Interviewer: The target is a putative transcriptional regulator from the Parcubacteria group: MSQVISKKTDKKIKNEPVCGKALARGLKIFGDTWTLFIINSLSSGEKRFCELQREVGDLNPVTLTNRLKTLEGEGFIDRKKEAIDKLSVSYLLTKKGRGMLPVLKKIESFAKQYV

The starting antibody Fv, with HC and LC each numbered sequentially, is: VH: EVQLVESGGDLVKPGGSLKLSCAASGFTFSYKDMSWVRQTPDKRLEWVATISSRSEKTYYPDSVKGRFTISRDNAKNTLYLQMSSLKSEDSAMYYCARSKYVESYFFDYWGQGTLVTVSA VL: DIVMTQSPSSLTVTAGEKVTMSCTSSQSLFDKELGQNELTWYQQKPGQPPKVLIYWASFRESGVPDRFTGSGSGTDFTLTISSVQAEDLAVYYCQNSYSKPPTFGGGTKLELK

Here is the predicted structure of the unmutated complex.
């Protein structure tokens, strides 16, 4: 003698974390100290490679190049060839890239209070 | 210590010309966008001109466009404002101002100003 | 051009009082890429140039006392001084830093009794 009891099941088998995907994508780009130093250096204006390198603590040129390529590919910085000497390249924040400046200020504020 | 020191303000007649200077120290001048902002006798503040850190872009309001020219000499850490066809409404205290961020129009340091009076 | 309107034009208060002053803009100052309202507050003490107090509507500049608080969004902004001190005698200006031309309000003059 068997009795079948019907149970209502939760339709959500998998739930995405509310901010997990976006945070993960953000940390993949910005969870790197050198990337944040580059953005901070460019916050005041465009800079050439050697100026950037000096400001971020004389970072290895290959590493700096790779970080700049990632930021450019994601649309946070632009490269600009200098008109006069045309052999020089400058880097500048895009409008999208400027959106990281409030984030840096919040990190600074938190560190000032708790670190 | 960041310092901005303006000079060149004078009494001039309408239609005259004047060149203002601003000596900058205590920061890397060539990394910063720079502006002129004036304060008229009624204490109103008015933006006058901006020049990008590498002198590639200049911006002016319609009230001074064609009459004023902003320039900079990064080797001398000096900002300039060449004013021509001066009018009585150009009478003001002229401040040299530094932008905190690129393409930003808020100014984290101001000089003490230089007075321009345009009077017949 | 974005018109910035400040009120009141002047205030007279006793030291230790809380002061609130208003700034409205003719257009929203919210920049969605920056994620901030590009509204700046300046203090100008007698005989001195303007000095930045607050940027992005609510971010306090380094060295500015905690009694200064910026708030608001969109078109309506407020500067609050929680306990006014003698050295706060000044004219306070708000500024549209969102678009060209950057425009200033007419100022609020704070006087102490």
């Amino acid at each position: 003698m068997s009795q079948v009891i019907s149970k209502k099941t939760d339709k959500k088998i998998k739930n995405e974390p509310v901010c997990g995907k976006a945070l993960a994508r953000g940390l993949k780009i910005f969870g790197d100290t050198w990337t944040l130093f580059i953005i901070n250096s460019l916050s005041s204006g465009e800079k050439r490679f050697c100026e950037l390198q000096r400001e971020v603590g004389d970072l290895n040129p290959v590493t700096l190049t790779n970080r700049l390529k990632t930021l450019e590919g994601e649309g946070f910085i632009d490269r600009k060839k200098e008109a006069i000497d045309k052999l020089s390249v400058s880097y500048l924040l895009t409008k999208k890239g400027r959106g990281m400046l409030p984030v840096l200020k919040k990190i600074e504020s938190f560190a000032k209070q708790y670190v | 210590e960041v310092q901005l020191v303006e000079s060149g303000g004078d009494l001039v007649k309408p239609g005259g010309s004047l060149k203002l200077s601003c000596a900058a120290s205590g920061f890397t001048f060539s990394y910063k966008d720079m502006s002129w902002v004036r304060q008229t006798p009624d204490k109103r503040l008015e933006w006058v001109a901006t020049i990008s850190s590498r002198s590639e872009k200049t911006y002016y309001p319609d009230s001074v466009k064609g009459r004023f020219t902003i320039s900079r000499d990064n080797a001398k850490n000096t900002l300039y404002l060449q004013m021509s066809s001066l009018k009585s409404e150009d009478s003001a205290m002229y401040y040299c101002a530094r932008s905190k961020y690129v393409e930003s129009y808020f100014f984290d340091y101001w000089g003490q100003g230089t007075l321009v009076t345009v009077s017949a | 051009d974005i018109v910035m309107t400040q009120s009141p034009s002047s205030l007279t208060v006793t030291a230790g009082e809380k002061v609130t002053m208003s700034c409205t803009s003719s257009q929203s100052l919210f920049d969605k890429e920056l994620g901030q309202n590009e509204l700046t507050w300046y203090q100008q003490k007698p005989g001195q140039p303007p000095k930045v107090l607050i940027y992005w509507a609510s971010f306090r500049e380094s060295g500015v006392p905690d009694r200064f608080t910026g708030s608001g969004s969109g078109t309506d902004f407020t500067l609050t001084i929680s306990s006014v001190q003698a050295e706060d005698l000044a004219v306070y200006y708000c500024q549209n830093s969102y678009s060209k031309p950057p425009t200033f309000g007419g100022g609020t003059k704070l006087e102490l009794k």

Every structure and binding outcome here comes from prediction, not measurement.

What does HC K32F do?

Designer: Predicted binding is stronger, so this mutant becomes the parent. In CDR-H1, the phenylalanine rests against target S44, as the lysine did. Nearby, the HC Y31 backbone gains a hydrogen bond to S44, while the HC V102 backbone and HC S104 gain them to target R98. Some packing against target E46 and S43 is lost. An uncharged ring may help the neighboring loops settle.

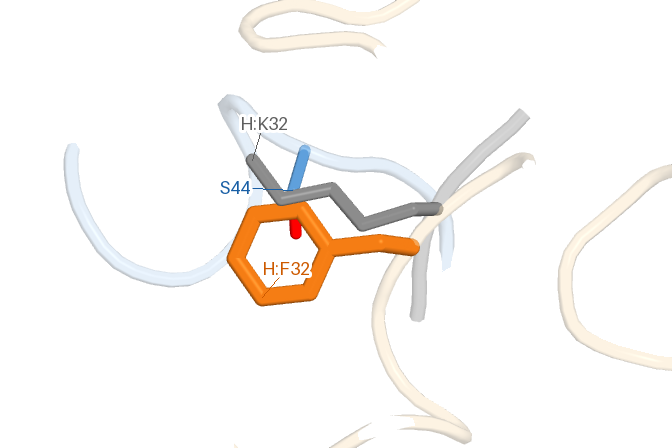
HC K32F beside target S44, with the old side chain gray, the new one orange and the target blue. In every panel, a dashed line is a polar contact in that particular model; only those that persist from model to model count as bonds in the text.

Interviewer: And HC K100W/Y101T with LC D31Y/Y55W?

Designer: Predicted binding is much weaker, and the antibody has no reliable placement. In the parent, HC Y101 lies against target S43 and L101, and LC D31 forms a salt bridge with target R98. Removing that ring and that charge could be costly, but the four substitutions cannot be judged separately.

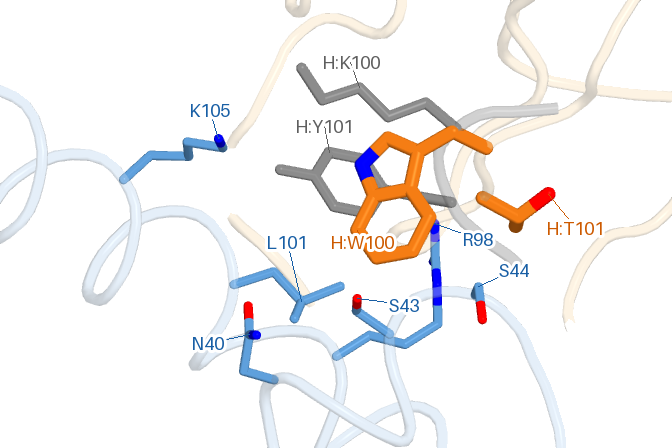
HC K100W/Y101T overlaid on the parent's pose, near target S43, L101 and K105.

Interviewer: What about HC F32S/R54A/K100R with LC E33W?

Designer: This gives far weaker predicted binding, with no dependable model of the complex. HC R54, in CDR-H2, normally pairs with target E51 and E82, which alanine cannot do. The ring at HC 32 goes too. Either loss may matter, as may the other substitutions.

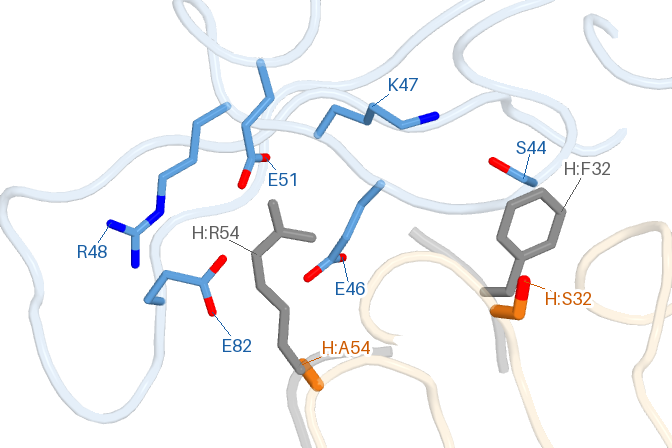
HC R54A/F32S with target S44, E51 and E82.

Interviewer: How does HC F32L/R54L/Y101L with LC L34D fare?

Designer: Predicted binding weakens sharply, and the docking is uncertain. Leucine cannot replace the salt bridges of HC R54, and aspartate puts a charge where LC L34 met the nonpolar ring of target P102. Both are plausible costs, though neither is isolated.

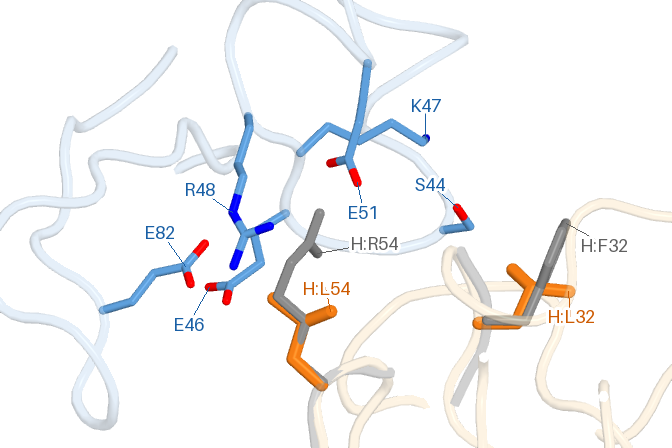
HC R54L/F32L superimposed on the parent's pose, beside target S44, E51 and E82.

Interviewer: What happens with HC Y31Q?

Designer: It is predicted to bind more weakly. The tyrosine spreads across target K47, E51 and E55. Glutamine keeps the K47 contact and the backbone bond to target S44, and hydrogen-bonds to E55, but no longer lies against E51 and E55. A broad ring seems worth more here than the added polar bond.

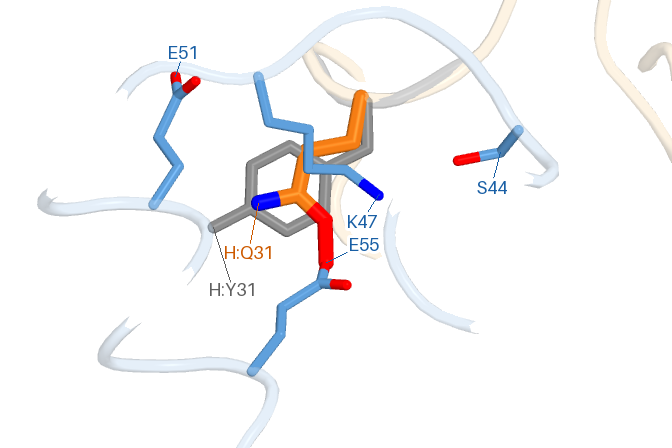
HC Y31Q among target S44, K47, E51 and E55.

Interviewer: And HC V102Y/E103G, in CDR-H3?

Designer: The pair makes predicted binding stronger and is carried forward. Tyrosine keeps the valine's backbone bonds to target S43 and R98, and extends its side-chain contact from target G45 to S44 and L92. Glycine gives up the glutamate's salt bridge with target K95 and its packing against R98, but bonds to R98 through the backbone. Wider coverage or a more pliable loop could explain the gain.

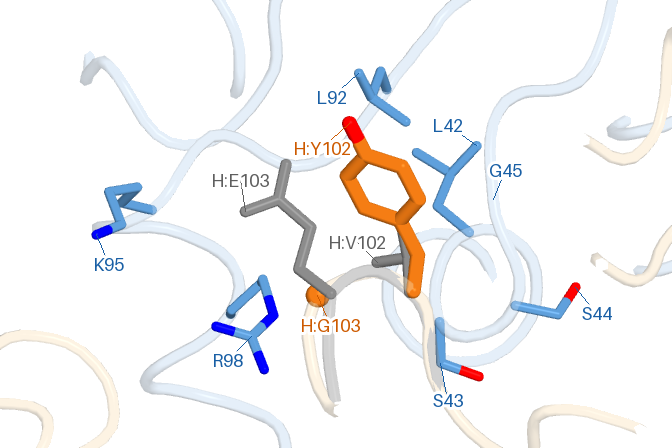
HC V102Y/E103G with target S43, G45, L92, K95 and R98.

Interviewer: What comes of HC Y31F/F32L/R54L/K100Q?

Designer: Much weaker predicted binding, without a trustworthy pose. The mutant removes HC R54, which in this parent pairs with target E46 and E51, and alters both rings near target S44. It also drops the HC K100 charge beside target K105, but any relief from repulsion fails to rescue the combination.

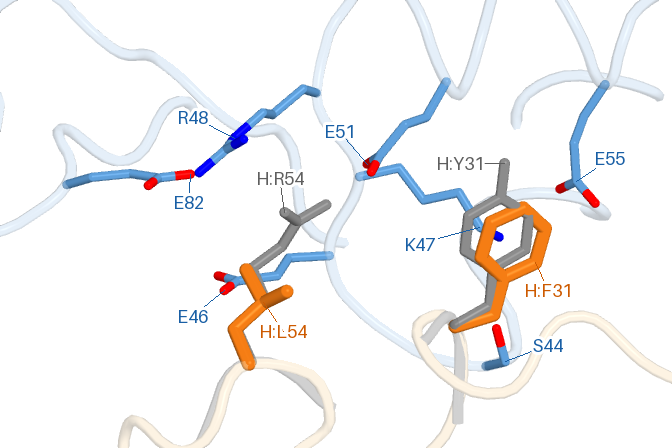
HC Y31F/R54L placed on the parent's pose, near target E46, K47, E51 and E55.

Interviewer: How about HC Y101W with LC Q36E?

Designer: Here predicted binding is weaker. Tryptophan keeps the tyrosine's contacts with target S43 and L101 and reaches K105, while LC E36 meets target P102 as the glutamine did. However, HC Y102, G103 and S104 all lose their hydrogen bonds to target R98. The larger ring may displace CDR-H3, though the LC substitution could contribute.

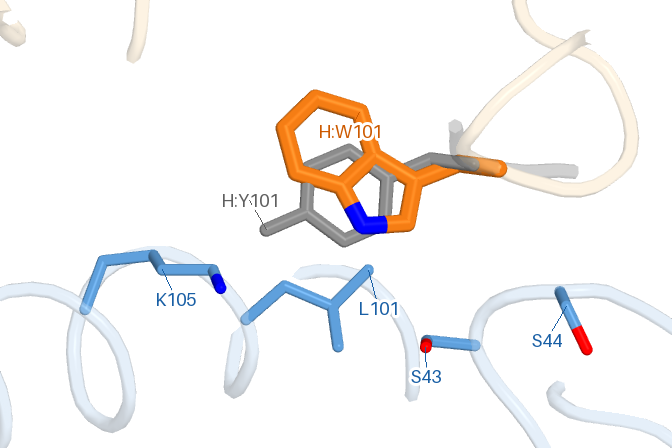
HC Y101W beside target S43, L101 and K105.

Interviewer: What does the framework substitution LC Y55F do?

Designer: Predicted binding is essentially unchanged, and the parent stays. Tyrosine only grazes target K105, and phenylalanine sits more fully against it. The hydroxyl appears dispensable.

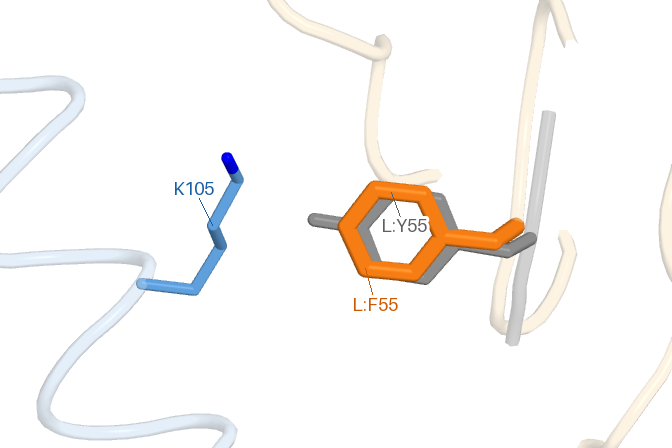
LC Y55F next to target K105.

Interviewer: And HC Y31R/K100N/S104G with LC Q36F?

Designer: The prediction is for far weaker binding, with no settled position on the target. Arginine replaces the HC Y31 ring with a positive charge near target K47, and glycine removes the HC S104 hydroxyl that can bond to target R98. These are possible causes, tangled with the other two substitutions.

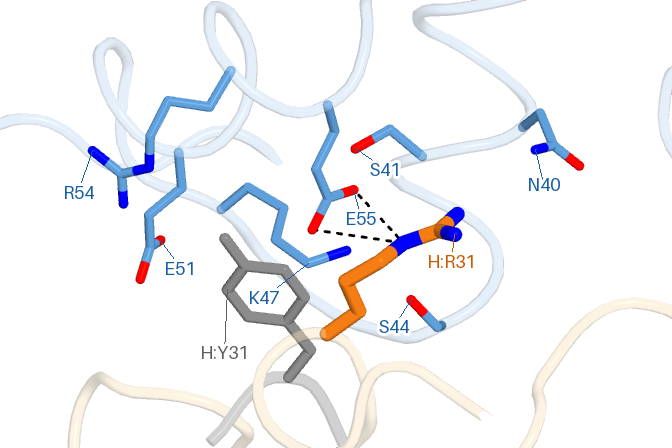
HC Y31R with target K47, E51, R54 and E55.

Interviewer: What about LC L34Y, in CDR-L1?

Designer: Predicted binding becomes much weaker. Leucine sits against target P102, whereas tyrosine lies against target R98 and G99. R98 loses its salt bridges with LC D31 and E38 and its hydrogen bond with HC S104, and LC D31 turns to target K95. The ring apparently crowds the arginine away from its partners.

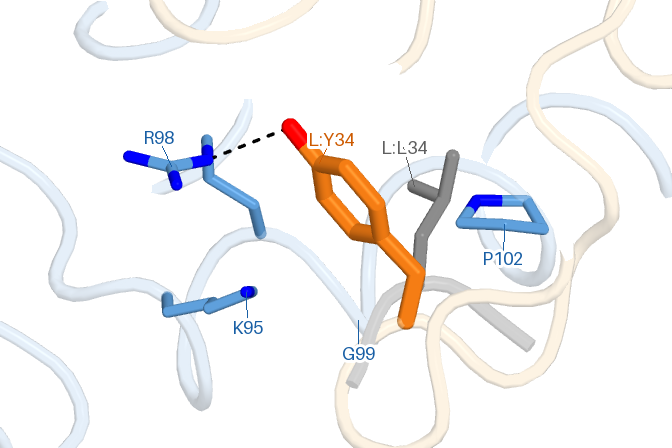
LC L34Y among target K95, R98, G99 and P102.

Interviewer: How does LC L34F/Y55V compare with the parent?

Designer: Its predicted binding is weaker. Phenylalanine keeps the leucine's contact with target P102 but also presses on target R98 and G99, and the salt bridge from LC D31 to R98 disappears. LC V55 touches target K105, which gains a salt bridge with LC E61. A ring at LC 34 again seems to disturb R98, although the valine's share is unknown.

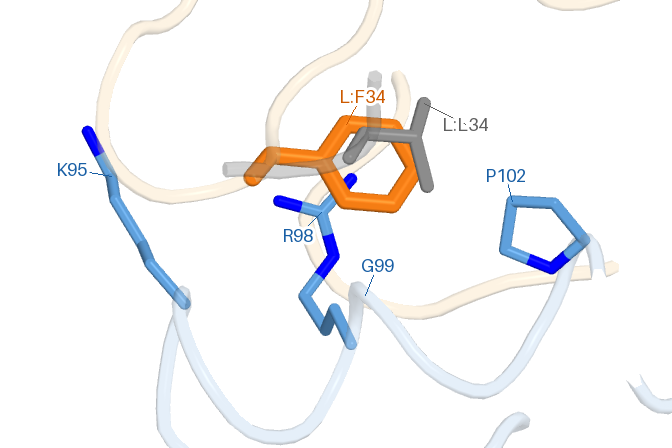
LC L34F with target R98, G99 and P102.

Interviewer: And HC G103D with LC Y55L?

Designer: Predicted binding is far weaker. An acid near target R98 might look attractive, but the aspartate hardly reaches it, and the glycine's backbone bond is gone. HC Y102, HC S104 and LC D31 also let go of R98. LC L55, like the tyrosine, only brushes target K105. New salt bridges to target K95 and K105 do not compensate. The loop may need glycine's flexibility, but this pair cannot prove it.

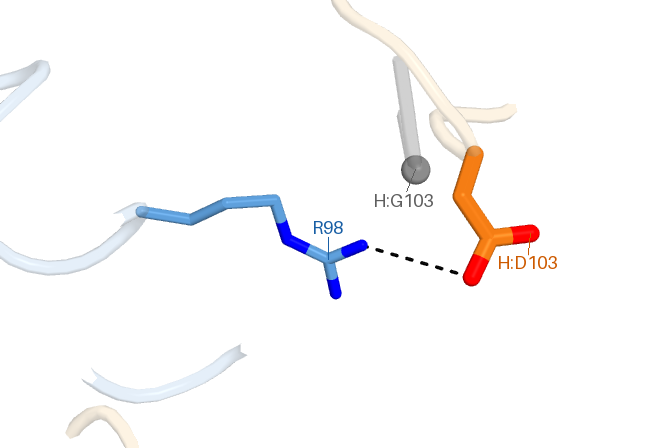
HC G103D beside target R98.

Interviewer: What follows from HC K100L with LC L34I?

Designer: Much weaker predicted binding, and no convincing arrangement of the complex. Leucine removes the positive charge near target K105, and isoleucine reshapes the side chain that meets target P102. Those contacts do not explain so large a loss. Every mutant replacing HC K100 so far fares badly, though always with other substitutions.

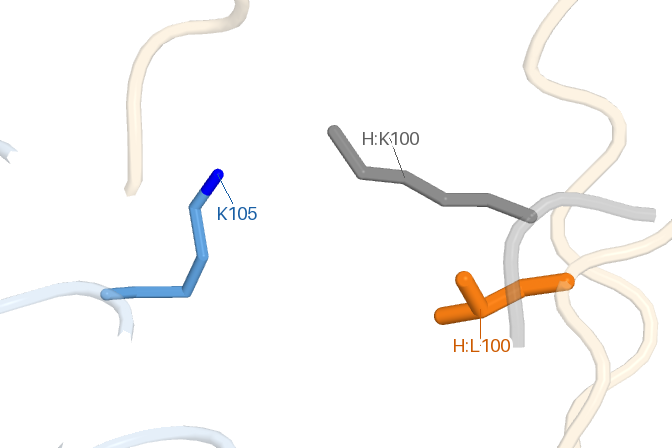
HC K100L overlaid on the parent's pose, near target K105.

Interviewer: What does HC Y101Q do alone?

Designer: It makes predicted binding much weaker. Glutamine still touches target L101 but loses the tyrosine's contact with target S43. HC G103 loses its bond to target R98, and LC F59 leaves target P102, while LC Y55 gains a hydrogen bond to target K105. The tyrosine probably braces the surrounding interface by spanning S43 and L101.

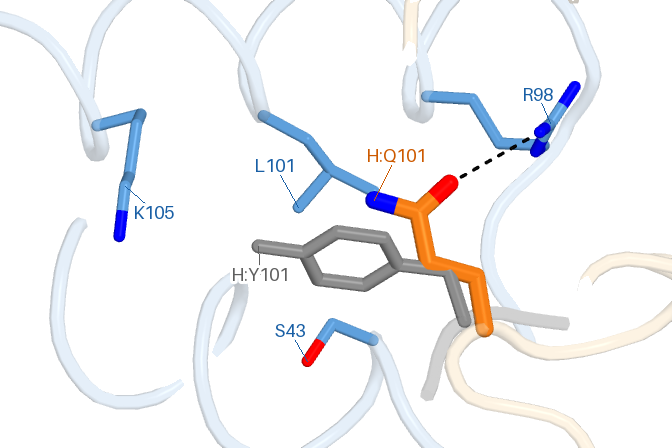
HC Y101Q with target S43, R98, L101 and K105.

Interviewer: And HC S99G/Y102H with LC E33D/Q36E?

Designer: Predicted binding is stronger, making this the new parent. Histidine keeps the backbone bonds to target S43 and R98 and the contact with G45, but gives up target S44 and L92. HC 99 has no lasting target contact before or after. LC D33 and E36 still meet target K95 and P102 respectively, and LC L34 now also touches R98. The contacts do not clearly explain the gain, though extra negative charge may suit this basic helix. LC Q36E also appears in a mutant with weaker predicted binding, so its own effect is unresolved.

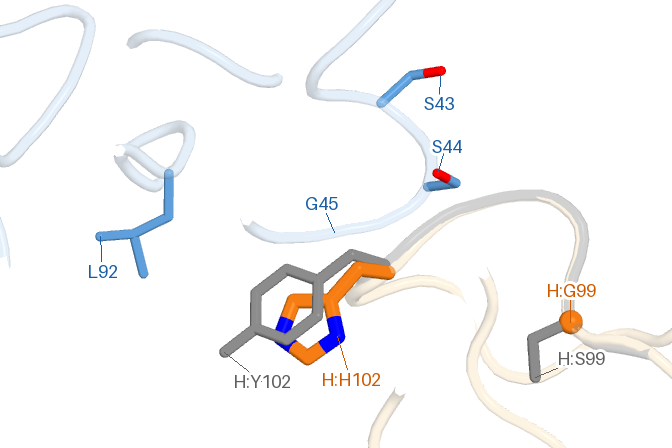
HC Y102H/S99G near target S43, S44, G45 and L92.

Interviewer: What about LC N37S?

Designer: There is little change in predicted binding, so the parent is kept. Neither asparagine nor serine makes a consistent target contact from this CDR-L1 position.

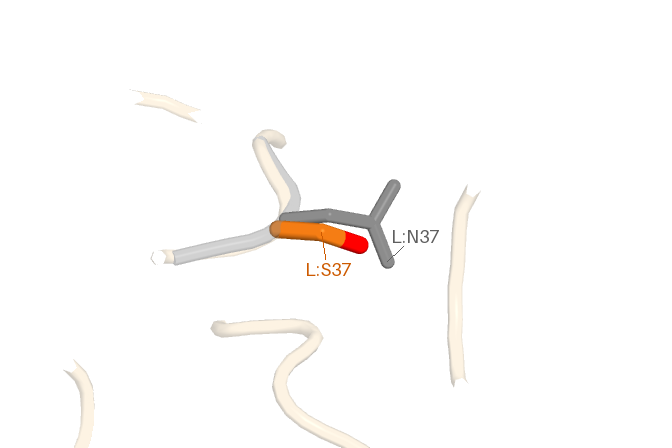
LC N37S, with no target residue near enough to draw.

Interviewer: Which design comes out best overall?

Designer: The one carrying HC K32F/S99G/V102H/E103G and LC E33D/Q36E. Its predicted binding is far stronger than the starting antibody's, and its interface is confidently modelled.

Its sequence is: VH: EVQLVESGGDLVKPGGSLKLSCAASGFTFSYFDMSWVRQTPDKRLEWVATISSRSEKTYYPDSVKGRFTISRDNAKNTLYLQMSSLKSEDSAMYYCARGKYHGSYFFDYWGQGTLVTVSA VL: DIVMTQSPSSLTVTAGEKVTMSCTSSQSLFDKDLGENELTWYQQKPGQPPKVLIYWASFRESGVPDRFTGSGSGTDFTLTISSVQAEDLAVYYCQNSYSKPPTFGGGTKLELK

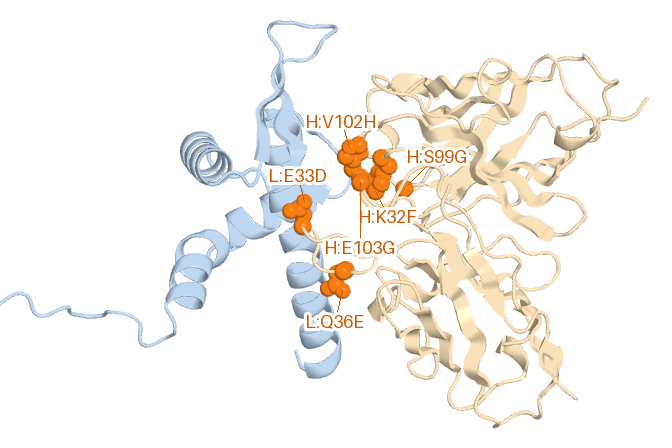
The final complex, with the target pale blue, the antibody pale orange and side chains that differ from the start as orange spheres.

Interviewer: What does this target want from a binder?

Designer: The predictions favor keeping target R98 surrounded, with acids at LC 31 and 38, serine at HC 104, and backbone hydrogen bonds from HC 102 and 103. Glycine fits HC 103, while tyrosine or histidine at HC 102 preserves the backbone bond to target S43.

They also favor well-sized rings: tyrosine at HC 31 across target K47, E51 and E55, phenylalanine at HC 32 against S44, and tyrosine at HC 101 between S43 and L101. Along the target helix from L101 to K106, the best model uses LC L34, W56 and F59, with LC 55 accepting tyrosine or phenylalanine. HC R54 and E56 complement target E51/E82 and K80 respectively. Keeping HC R54 and K100 is prudent, though neither is tested alone.

The predictions argue against rings at LC 34, glutamine in place of the HC 31 or 101 tyrosines, and new contacts that come at the expense of the bonds to target R98.